Mutating a nanobody against a DUF1292 domain-containing protein

The target is a DUF1292 domain-containing protein from Clostridiaceae, possibly a single domain of it: MKDKIYSFRNENGDLLSYIVKEQLSVNSNDYIIMTPEKNKSKIEVYKYNYDEDNEALELVDDEKTIKMLKTISKVM

The starting nanobody, numbered sequentially rather than by an antibody scheme, is: QVQLQESGGGLVQPGGSLRLSCAASGFTIDNIIMGWFRQAPGKEREFVAASFLLLDITNYADSVKGRFTISTDNAKNTVYLQMNSLNSGDTAVYYCAAGEPLSPRRFRYSGLRYWGQGTQVTVSS

Nothing here has been tested at the bench, and all structures and effects on binding are computed predictions.

Q: What happens when the nanobody takes leucine 55 to isoleucine in its CDR2 loop and proline 101 to asparagine in CDR3?

A: Predicted affinity is lower. Neither this mutant nor the starting design can be placed reliably on the target, so contacts offer no explanation. The starting design remains the running best.

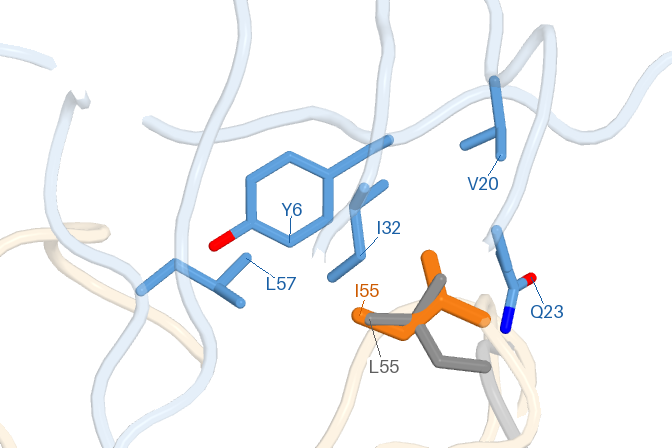
Leucine 55 to isoleucine, with the old side chain gray, the new one orange, and target residues including Tyr6, Gln23 and Ile32 blue. These views use one predicted model apiece and draw its polar contacts as dashes; the text follows the consensus of the predictions, so the two can differ.

Q: What about leucine 55 to asparagine, paired with glutamate 100 to leucine in CDR3?

A: This pair is predicted to weaken binding. One site becomes polar and the other loses its charge, but with the pose still uncertain, neither can be blamed.

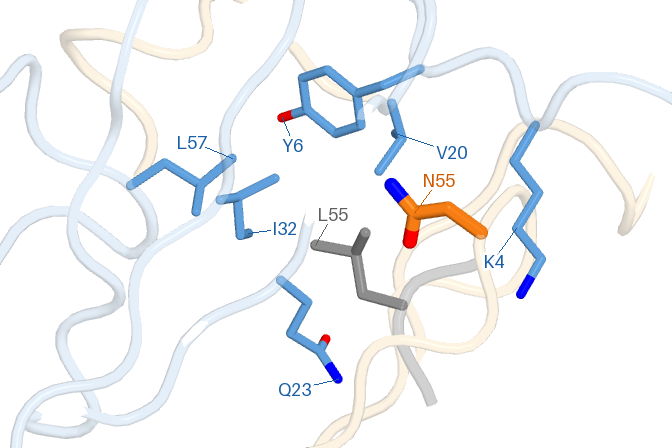
Leucine 55 to asparagine, shown with target Tyr6, Gln23 and Ile32.

Q: How does asparagine 31 to tryptophan in CDR1 fare alongside phenylalanine 107 to arginine in CDR3?

A: It is a predicted loss. There is again no dependable picture of how the proteins meet, so the cause is unknown.

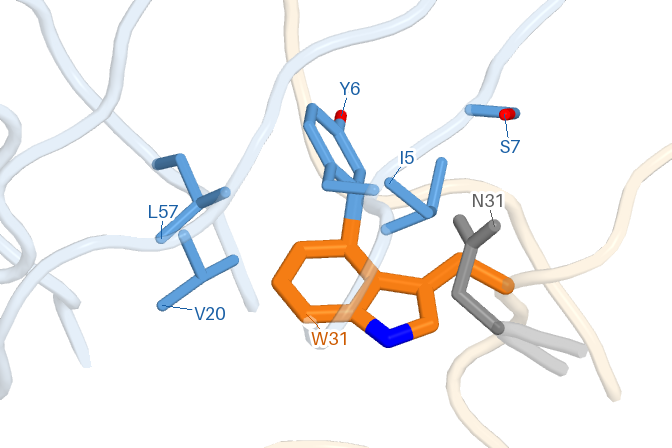
Asparagine 31 to tryptophan, with target Ile5, Tyr6 and Ser7.

Q: Suppose both mutations fall in CDR3: proline 104 to leucine and phenylalanine 107 to methionine. What then?

A: Predicted affinity is about the same. Neither new residue keeps a consistent contact with the target, and the starting design stays.

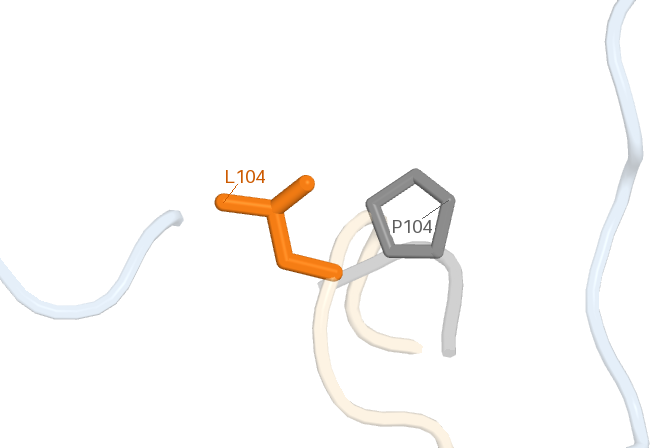
Proline 104 to leucine, with the old binder overlaid on the new pose and no target residue near enough to draw.

Q: What follows from leucine 54 to aspartate and isoleucine 57 to methionine, both in CDR2?

A: The modelled interaction gets weaker. The mutant adds a negative charge, but its placement is too uncertain to show whether that matters.

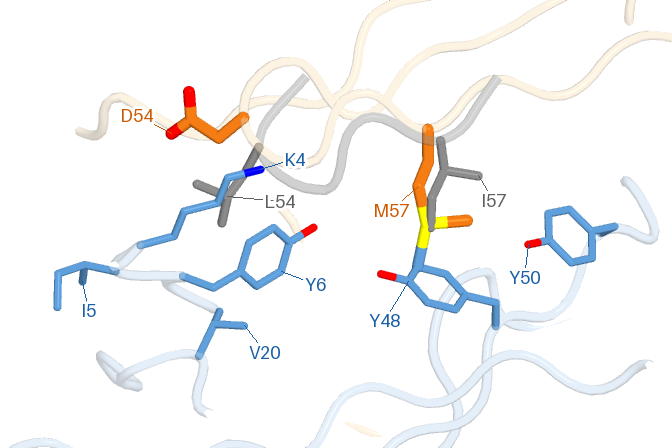
Leucine 54 to aspartate and isoleucine 57 to methionine, with target Lys4, Tyr6, Tyr48 and Tyr50.

Q: And asparagine 31 to phenylalanine in CDR1, with leucine 102 to isoleucine in CDR3?

A: Binding is predicted to weaken. The nanobody finds no convincing position, which leaves the loss unexplained and the starting design in place.

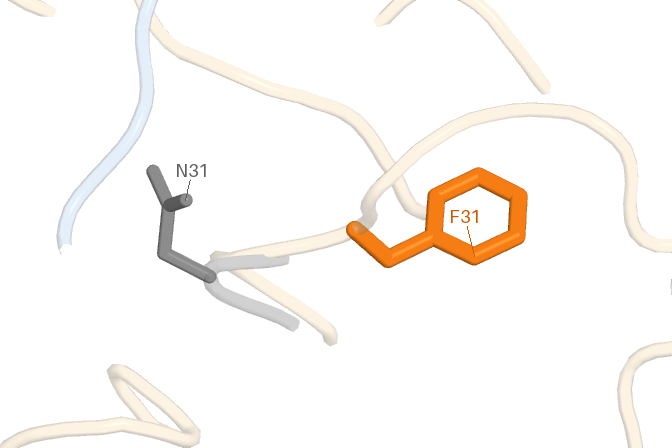
Asparagine 31 to phenylalanine, with the old binder overlaid on the new pose and no target residue within drawing range.

Q: What comes of combining phenylalanine 52 to proline in CDR2 with serine 103 to alanine, arginine 105 to valine and phenylalanine 107 to arginine in CDR3?

A: A large predicted gain, and all four enter the running best. The nanobody now has a defined pose. Its Pro52 rests against target Tyr48, while its Ala103 lies against target Phe8 and Leu57. Backbone hydrogen bonds join binder Ala103 to target Arg9 and binder Arg107 to target Glu55. Binder Val105 only grazes target Glu55 and Ala56.

A small nonpolar residue at 103 plausibly suits this hydrophobic patch while letting the main chains meet. No single mutation can take the credit, however, and Arg107 also appears in an earlier losing mutant.

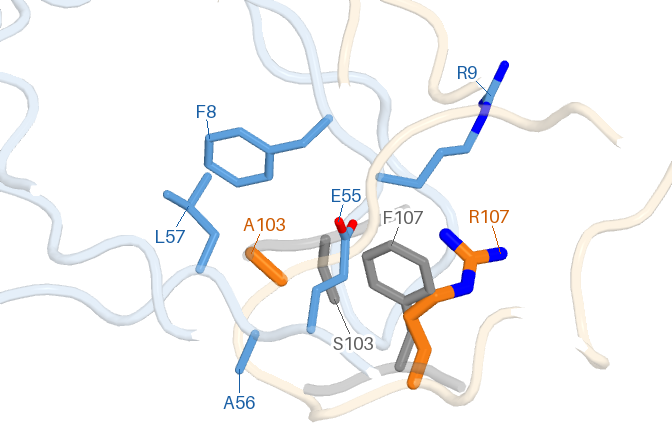
Serine 103 to alanine and phenylalanine 107 to arginine, with target Phe8, Arg9, Glu55 and Leu57.

Q: On this background, what do leucine 102 to arginine and proline 104 to glycine do in CDR3?

A: They are predicted to strengthen binding, and both are kept. Where the proline only brushes the target, Gly104 forms a backbone hydrogen bond with target Leu57. Glycine has the flexibility and amide hydrogen that proline lacks, which may explain the gain. Binder Arg102, like the leucine, lightly touches target Phe8, Arg9 and Leu57, and binder Asn31 loses its packing against target Tyr6.

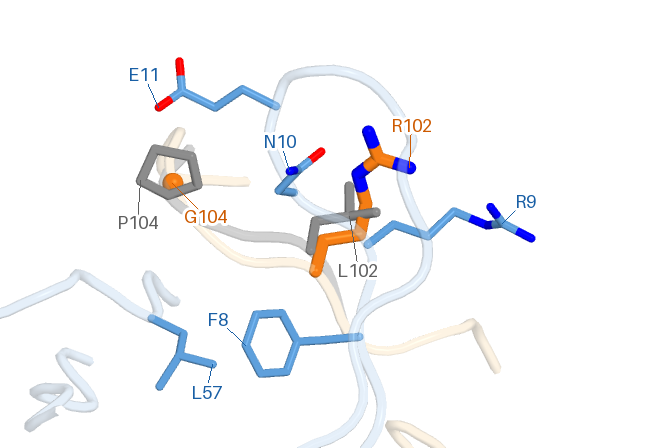
Proline 104 to glycine and leucine 102 to arginine, with target Phe8, Arg9, Glu11 and Leu57.

Q: How does the design respond to proline 101 to glutamate and arginine 106 to tyrosine in CDR3?

A: Predicted affinity is far lower. Binder Glu101 still lies against target Tyr6 and Phe8, but it loses the proline's backbone hydrogen bond to target Arg9 and brings a negative charge near target Glu55. Binder Tyr106 retains packing against target Asn54, giving up the arginine's hydrogen bond there and its contacts with target Glu55 and Ala56. Charge repulsion and lost hydrogen bonds are likely contributors.

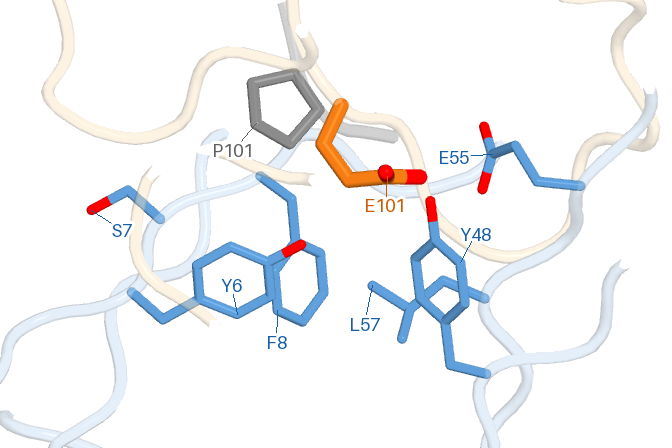
Proline 101 to glutamate, with target Tyr6, Phe8, Glu55 and Leu57.

Q: What if arginine 102 to leucine, a reversion, accompanies alanine 103 to methionine?

A: The modelled interaction gets weaker. Binder Met103 touches target Phe8 and Tyr46, but lacks the alanine's contact with target Leu57 and its backbone bond to target Arg9. The longer side chain may push the loop out of register. Position 102 makes only slight contact either way, although its share is not isolated.

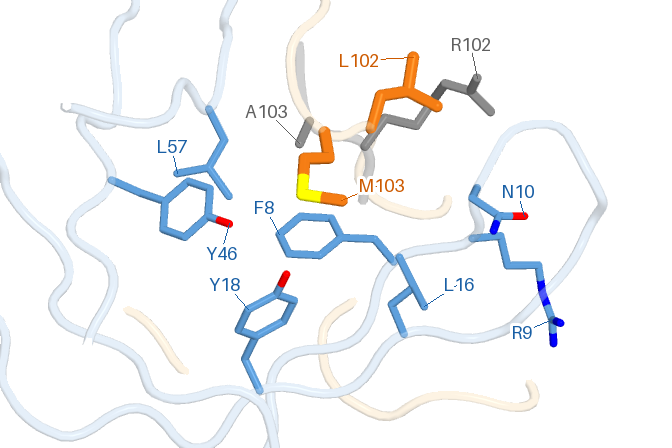
Alanine 103 to methionine and arginine 102 to leucine, with target Phe8, Arg9, Tyr46 and Leu57.

Q: What is the effect of leucine 54 to lysine in CDR2 and glycine 111 to aspartate in CDR3?

A: Predicted affinity is higher, making this mutant the running best. Binder Lys54 preserves the leucine's packing against target Lys4 and Tyr6, and adds both packing against target Ile5 and a hydrogen bond to its backbone. A long hydrocarbon stem with a polar tip seems to suit this strand. Position 111 has no lasting target contact before or after, so the lysine is the likelier contributor.

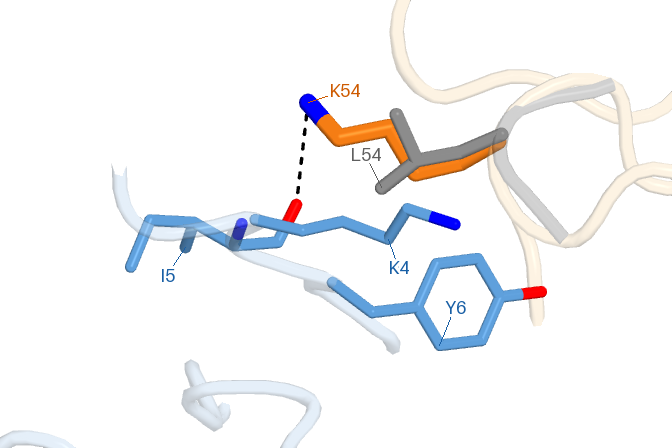
Leucine 54 to lysine, with target Lys4, Ile5 and Tyr6.

Q: Where do isoleucine 33 to histidine in CDR1 and valine 105 to methionine in CDR3 lead?

A: To essentially no predicted change, so neither is kept. Binder His33 hydrogen bonds to target Tyr6 and Glu55, where the isoleucine only skims Glu55, and binder Met105 remains peripheral. New salt bridges appear elsewhere, but binder Phe47 leaves target Asp53 and binder Arg106 loses its hydrogen bond to target Asn54. The gains and losses may cancel.

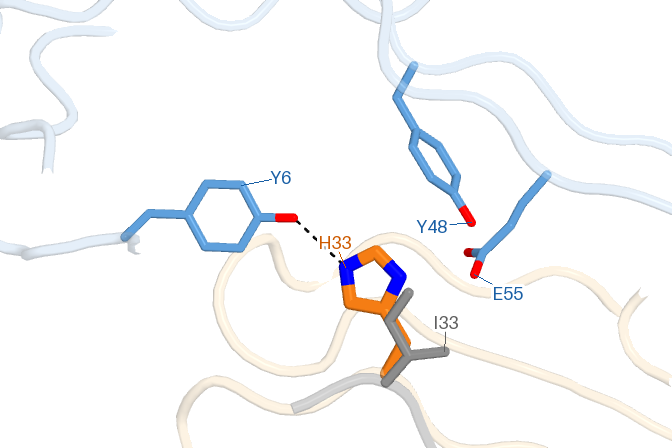
Isoleucine 33 to histidine, with target Tyr6, Tyr48 and Glu55.

Q: What about lysine 54 to isoleucine in CDR2, with tyrosine 109 to tryptophan in CDR3?

A: The pair is predicted to weaken binding. Binder Ile54 contacts target Lys4 and Tyr6, like the original leucine, and loses the hold on target Ile5. Binder Trp109 keeps the backbone bond with target Asp53, but trades the tyrosine's hydrogen bonds to target Tyr48 and Glu55 for one to the backbone of target Asp51. Either mutation could be responsible.

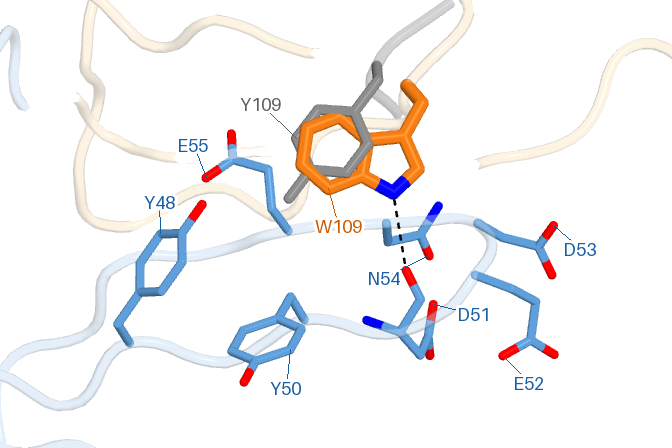
Tyrosine 109 to tryptophan, with target Tyr48, Asp51, Asp53 and Glu55.

Q: How do neighbouring CDR1 mutations, isoleucine 32 to tyrosine and isoleucine 33 to valine, turn out?

A: The modelled interaction gets stronger, and both carry forward. Binder Val33 settles against target Glu55, while binder position 32 still makes no regular contact. Binder Arg107 gains a salt bridge with target Glu55 as binder Tyr109 loses its hydrogen bond there, and binder Arg102 now packs against target Arg9. The benefit may come indirectly, through a small resettling of the loops.

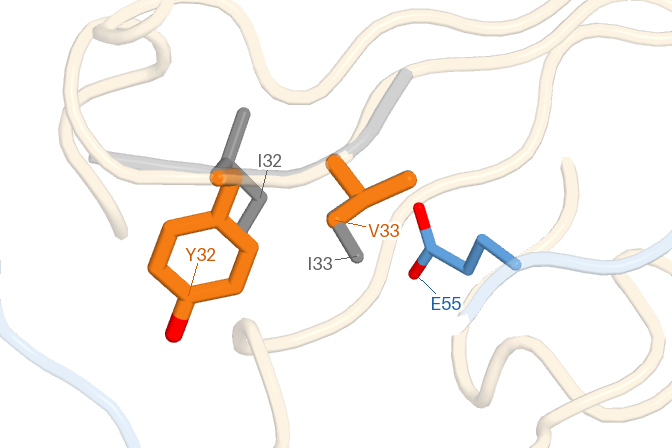
Isoleucine 33 to valine and isoleucine 32 to tyrosine, with target Glu55.

Q: What happens when tyrosine 109 to tryptophan is paired with asparagine 59 to proline in CDR2?

A: Predicted affinity holds about level, and the running best stands. Binder Pro59 still meets target Tyr50 but loses the asparagine's hydrogen bond to the backbone of target Glu52, while binder Trp109 again bonds to the backbone of target Asp51. That tryptophan is tolerated here hints that removing Lys54 drives the earlier loss, though the backgrounds differ.

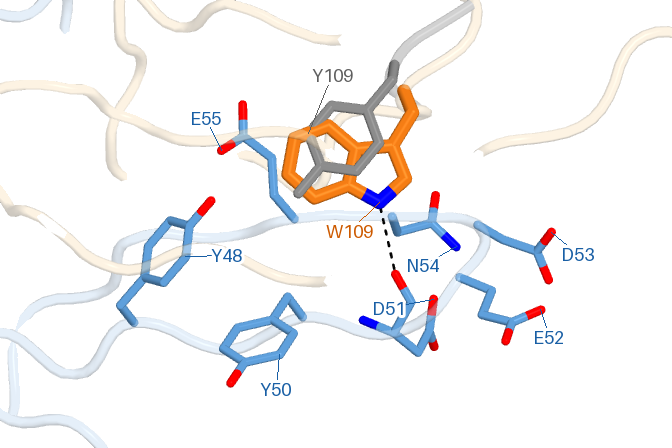
Tyrosine 109 to tryptophan, with the target stretch from Tyr50 to Glu55.

Q: And threonine 58 to proline in CDR2, with arginine 113 to aspartate in CDR3?

A: The modelled interaction is little changed, and neither is retained. Binder position 58 just brushes target Tyr50 in both forms, and binder position 113 never steadily engages. Binder Glu100 and Arg102 stop packing against target Arg9, at no evident net cost.

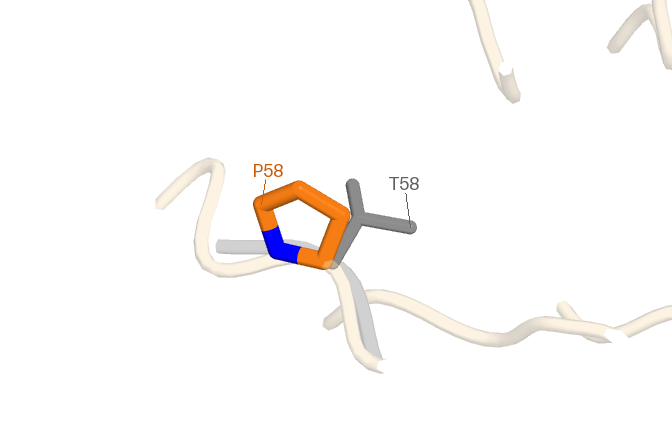
Threonine 58 to proline, with no target residue close enough to draw.

Q: What do arginine 102 to methionine and arginine 106 to threonine do in CDR3?

A: They bring no clear predicted gain or loss, so the arginines stay. Binder Met102 touches target Arg9 only lightly. Binder Thr106 keeps packing against target Asn54 but drops the hydrogen bonds to target Asn49 and Asn54. Arg106 thus looks replaceable despite its contacts, which points toward Glu101 as the main problem in the earlier mutant carrying Tyr106.

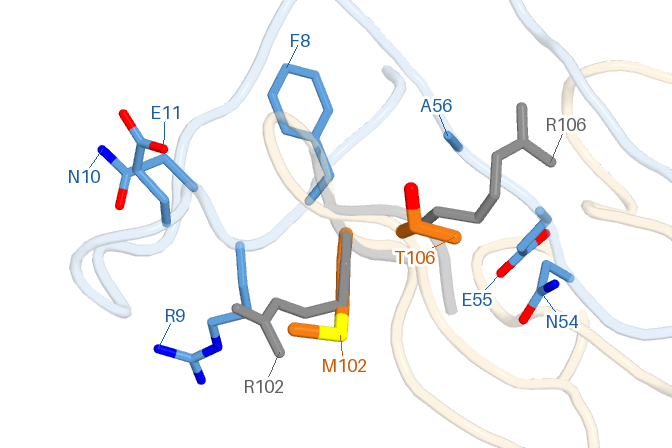
Arginine 106 to threonine and arginine 102 to methionine, with target Arg9, Asn54, Glu55 and Ala56.

Q: How does asparagine 31 to leucine in CDR1 fare with proline 101 to arginine in CDR3?

A: It gives a predicted loss. Binder Asn31 packs against target Ser7 and hydrogen bonds to its backbone, whereas the nonpolar leucine hardly reaches it. Binder Arg101 keeps the proline's contacts and bonds to that backbone itself, yet packing against target Lys4 and Arg9 is lost elsewhere. The missing asparagine and the arginine's bulk may both play a part.

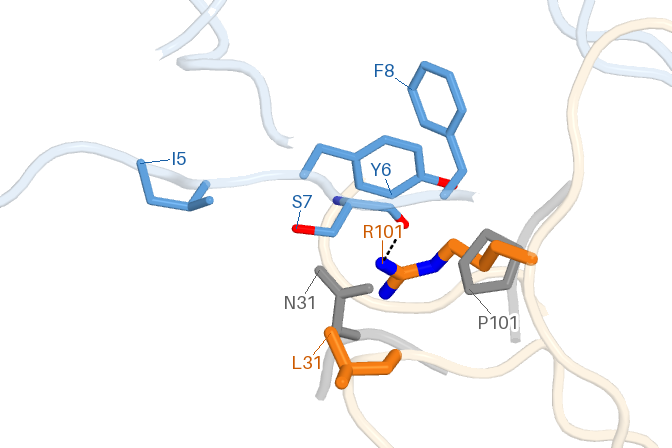
Proline 101 to arginine and asparagine 31 to leucine, with target Tyr6, Ser7 and Phe8.

Q: What results from proline 52 to valine and leucine 55 to tyrosine in CDR2?

A: Binding is predicted to weaken sharply. Binder Leu55 nestles against target Tyr6 and Ile32, with a backbone hydrogen bond to target Gln23, but the tyrosine holds no stable contact. Binder Val52 still meets target Tyr48, and binder Leu53 takes up contact with target Tyr6 and Ile32. This suggests that the loop rearranges, perhaps because tyrosine fits poorly or proline's rigidity is gone.

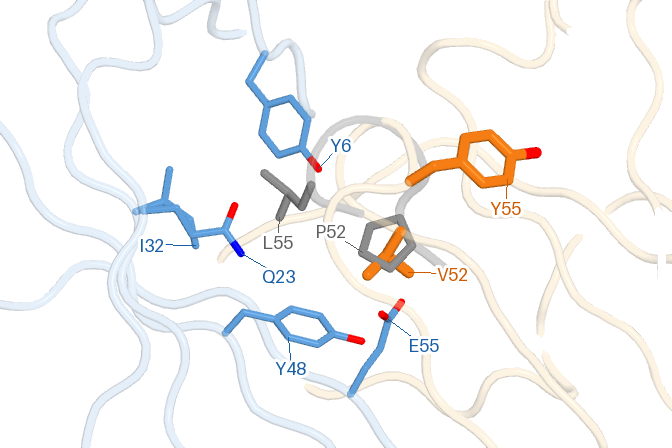
Proline 52 to valine and leucine 55 to tyrosine, with target Tyr6, Gln23, Ile32 and Tyr48.

The overall best is the mutant that introduces Tyr32 and Val33, and it also carries Pro52, Lys54, Arg102, Ala103, Gly104, Val105, Arg107 and Asp111. Its interface is confidently modelled, and its predicted affinity is far higher than the starting design's. Its sequence is: QVQLQESGGGLVQPGGSLRLSCAASGFTIDNYVMGWFRQAPGKEREFVAASPLKLDITNYADSVKGRFTISTDNAKNTVYLQMNSLNSGDTAVYYCAAGEPRAGVRRRYSDLRYWGQGTQVTVSS

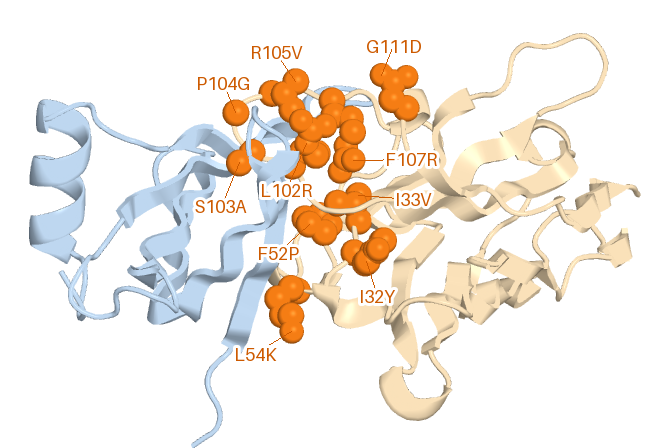
The whole complex, with the target pale blue, the binder pale orange, and side chains that differ from the start as orange spheres.

For this target, the predictions favor a CDR3 that pairs backbone to backbone: binder Pro101 and Ala103 with target Arg9, binder Gly104 with target Leu57, binder Arg107 with target Glu55, and binder Tyr109 with target Asp53. Compact residues at 101, 103 and 104 appear to suit the target's Tyr6, Phe8 and Leu57 patch, and an aromatic ring at 109 lies along its acidic loop. Complementary charges accompany these, with binder Glu100 meeting target Arg9 and binder Arg107 meeting target Glu55.

In CDR2, the favored design puts Pro52, Leu55 and Ile57 against the target's hydrophobic Tyr48, Tyr6, Ile32 and Tyr50, and uses Lys54 to reach the backbone of target Ile5. In CDR1, it offers polar Asn31 to target Ser7 and compact Val33 to target Glu55.

Since the mutations come in groups, the warnings are inferences. The predictions disfavor replacing binder Pro101, especially with an acid near target Glu55, enlarging Ala103, swapping Lys54 for a purely hydrophobic residue, and changing Pro52 and Leu55 together.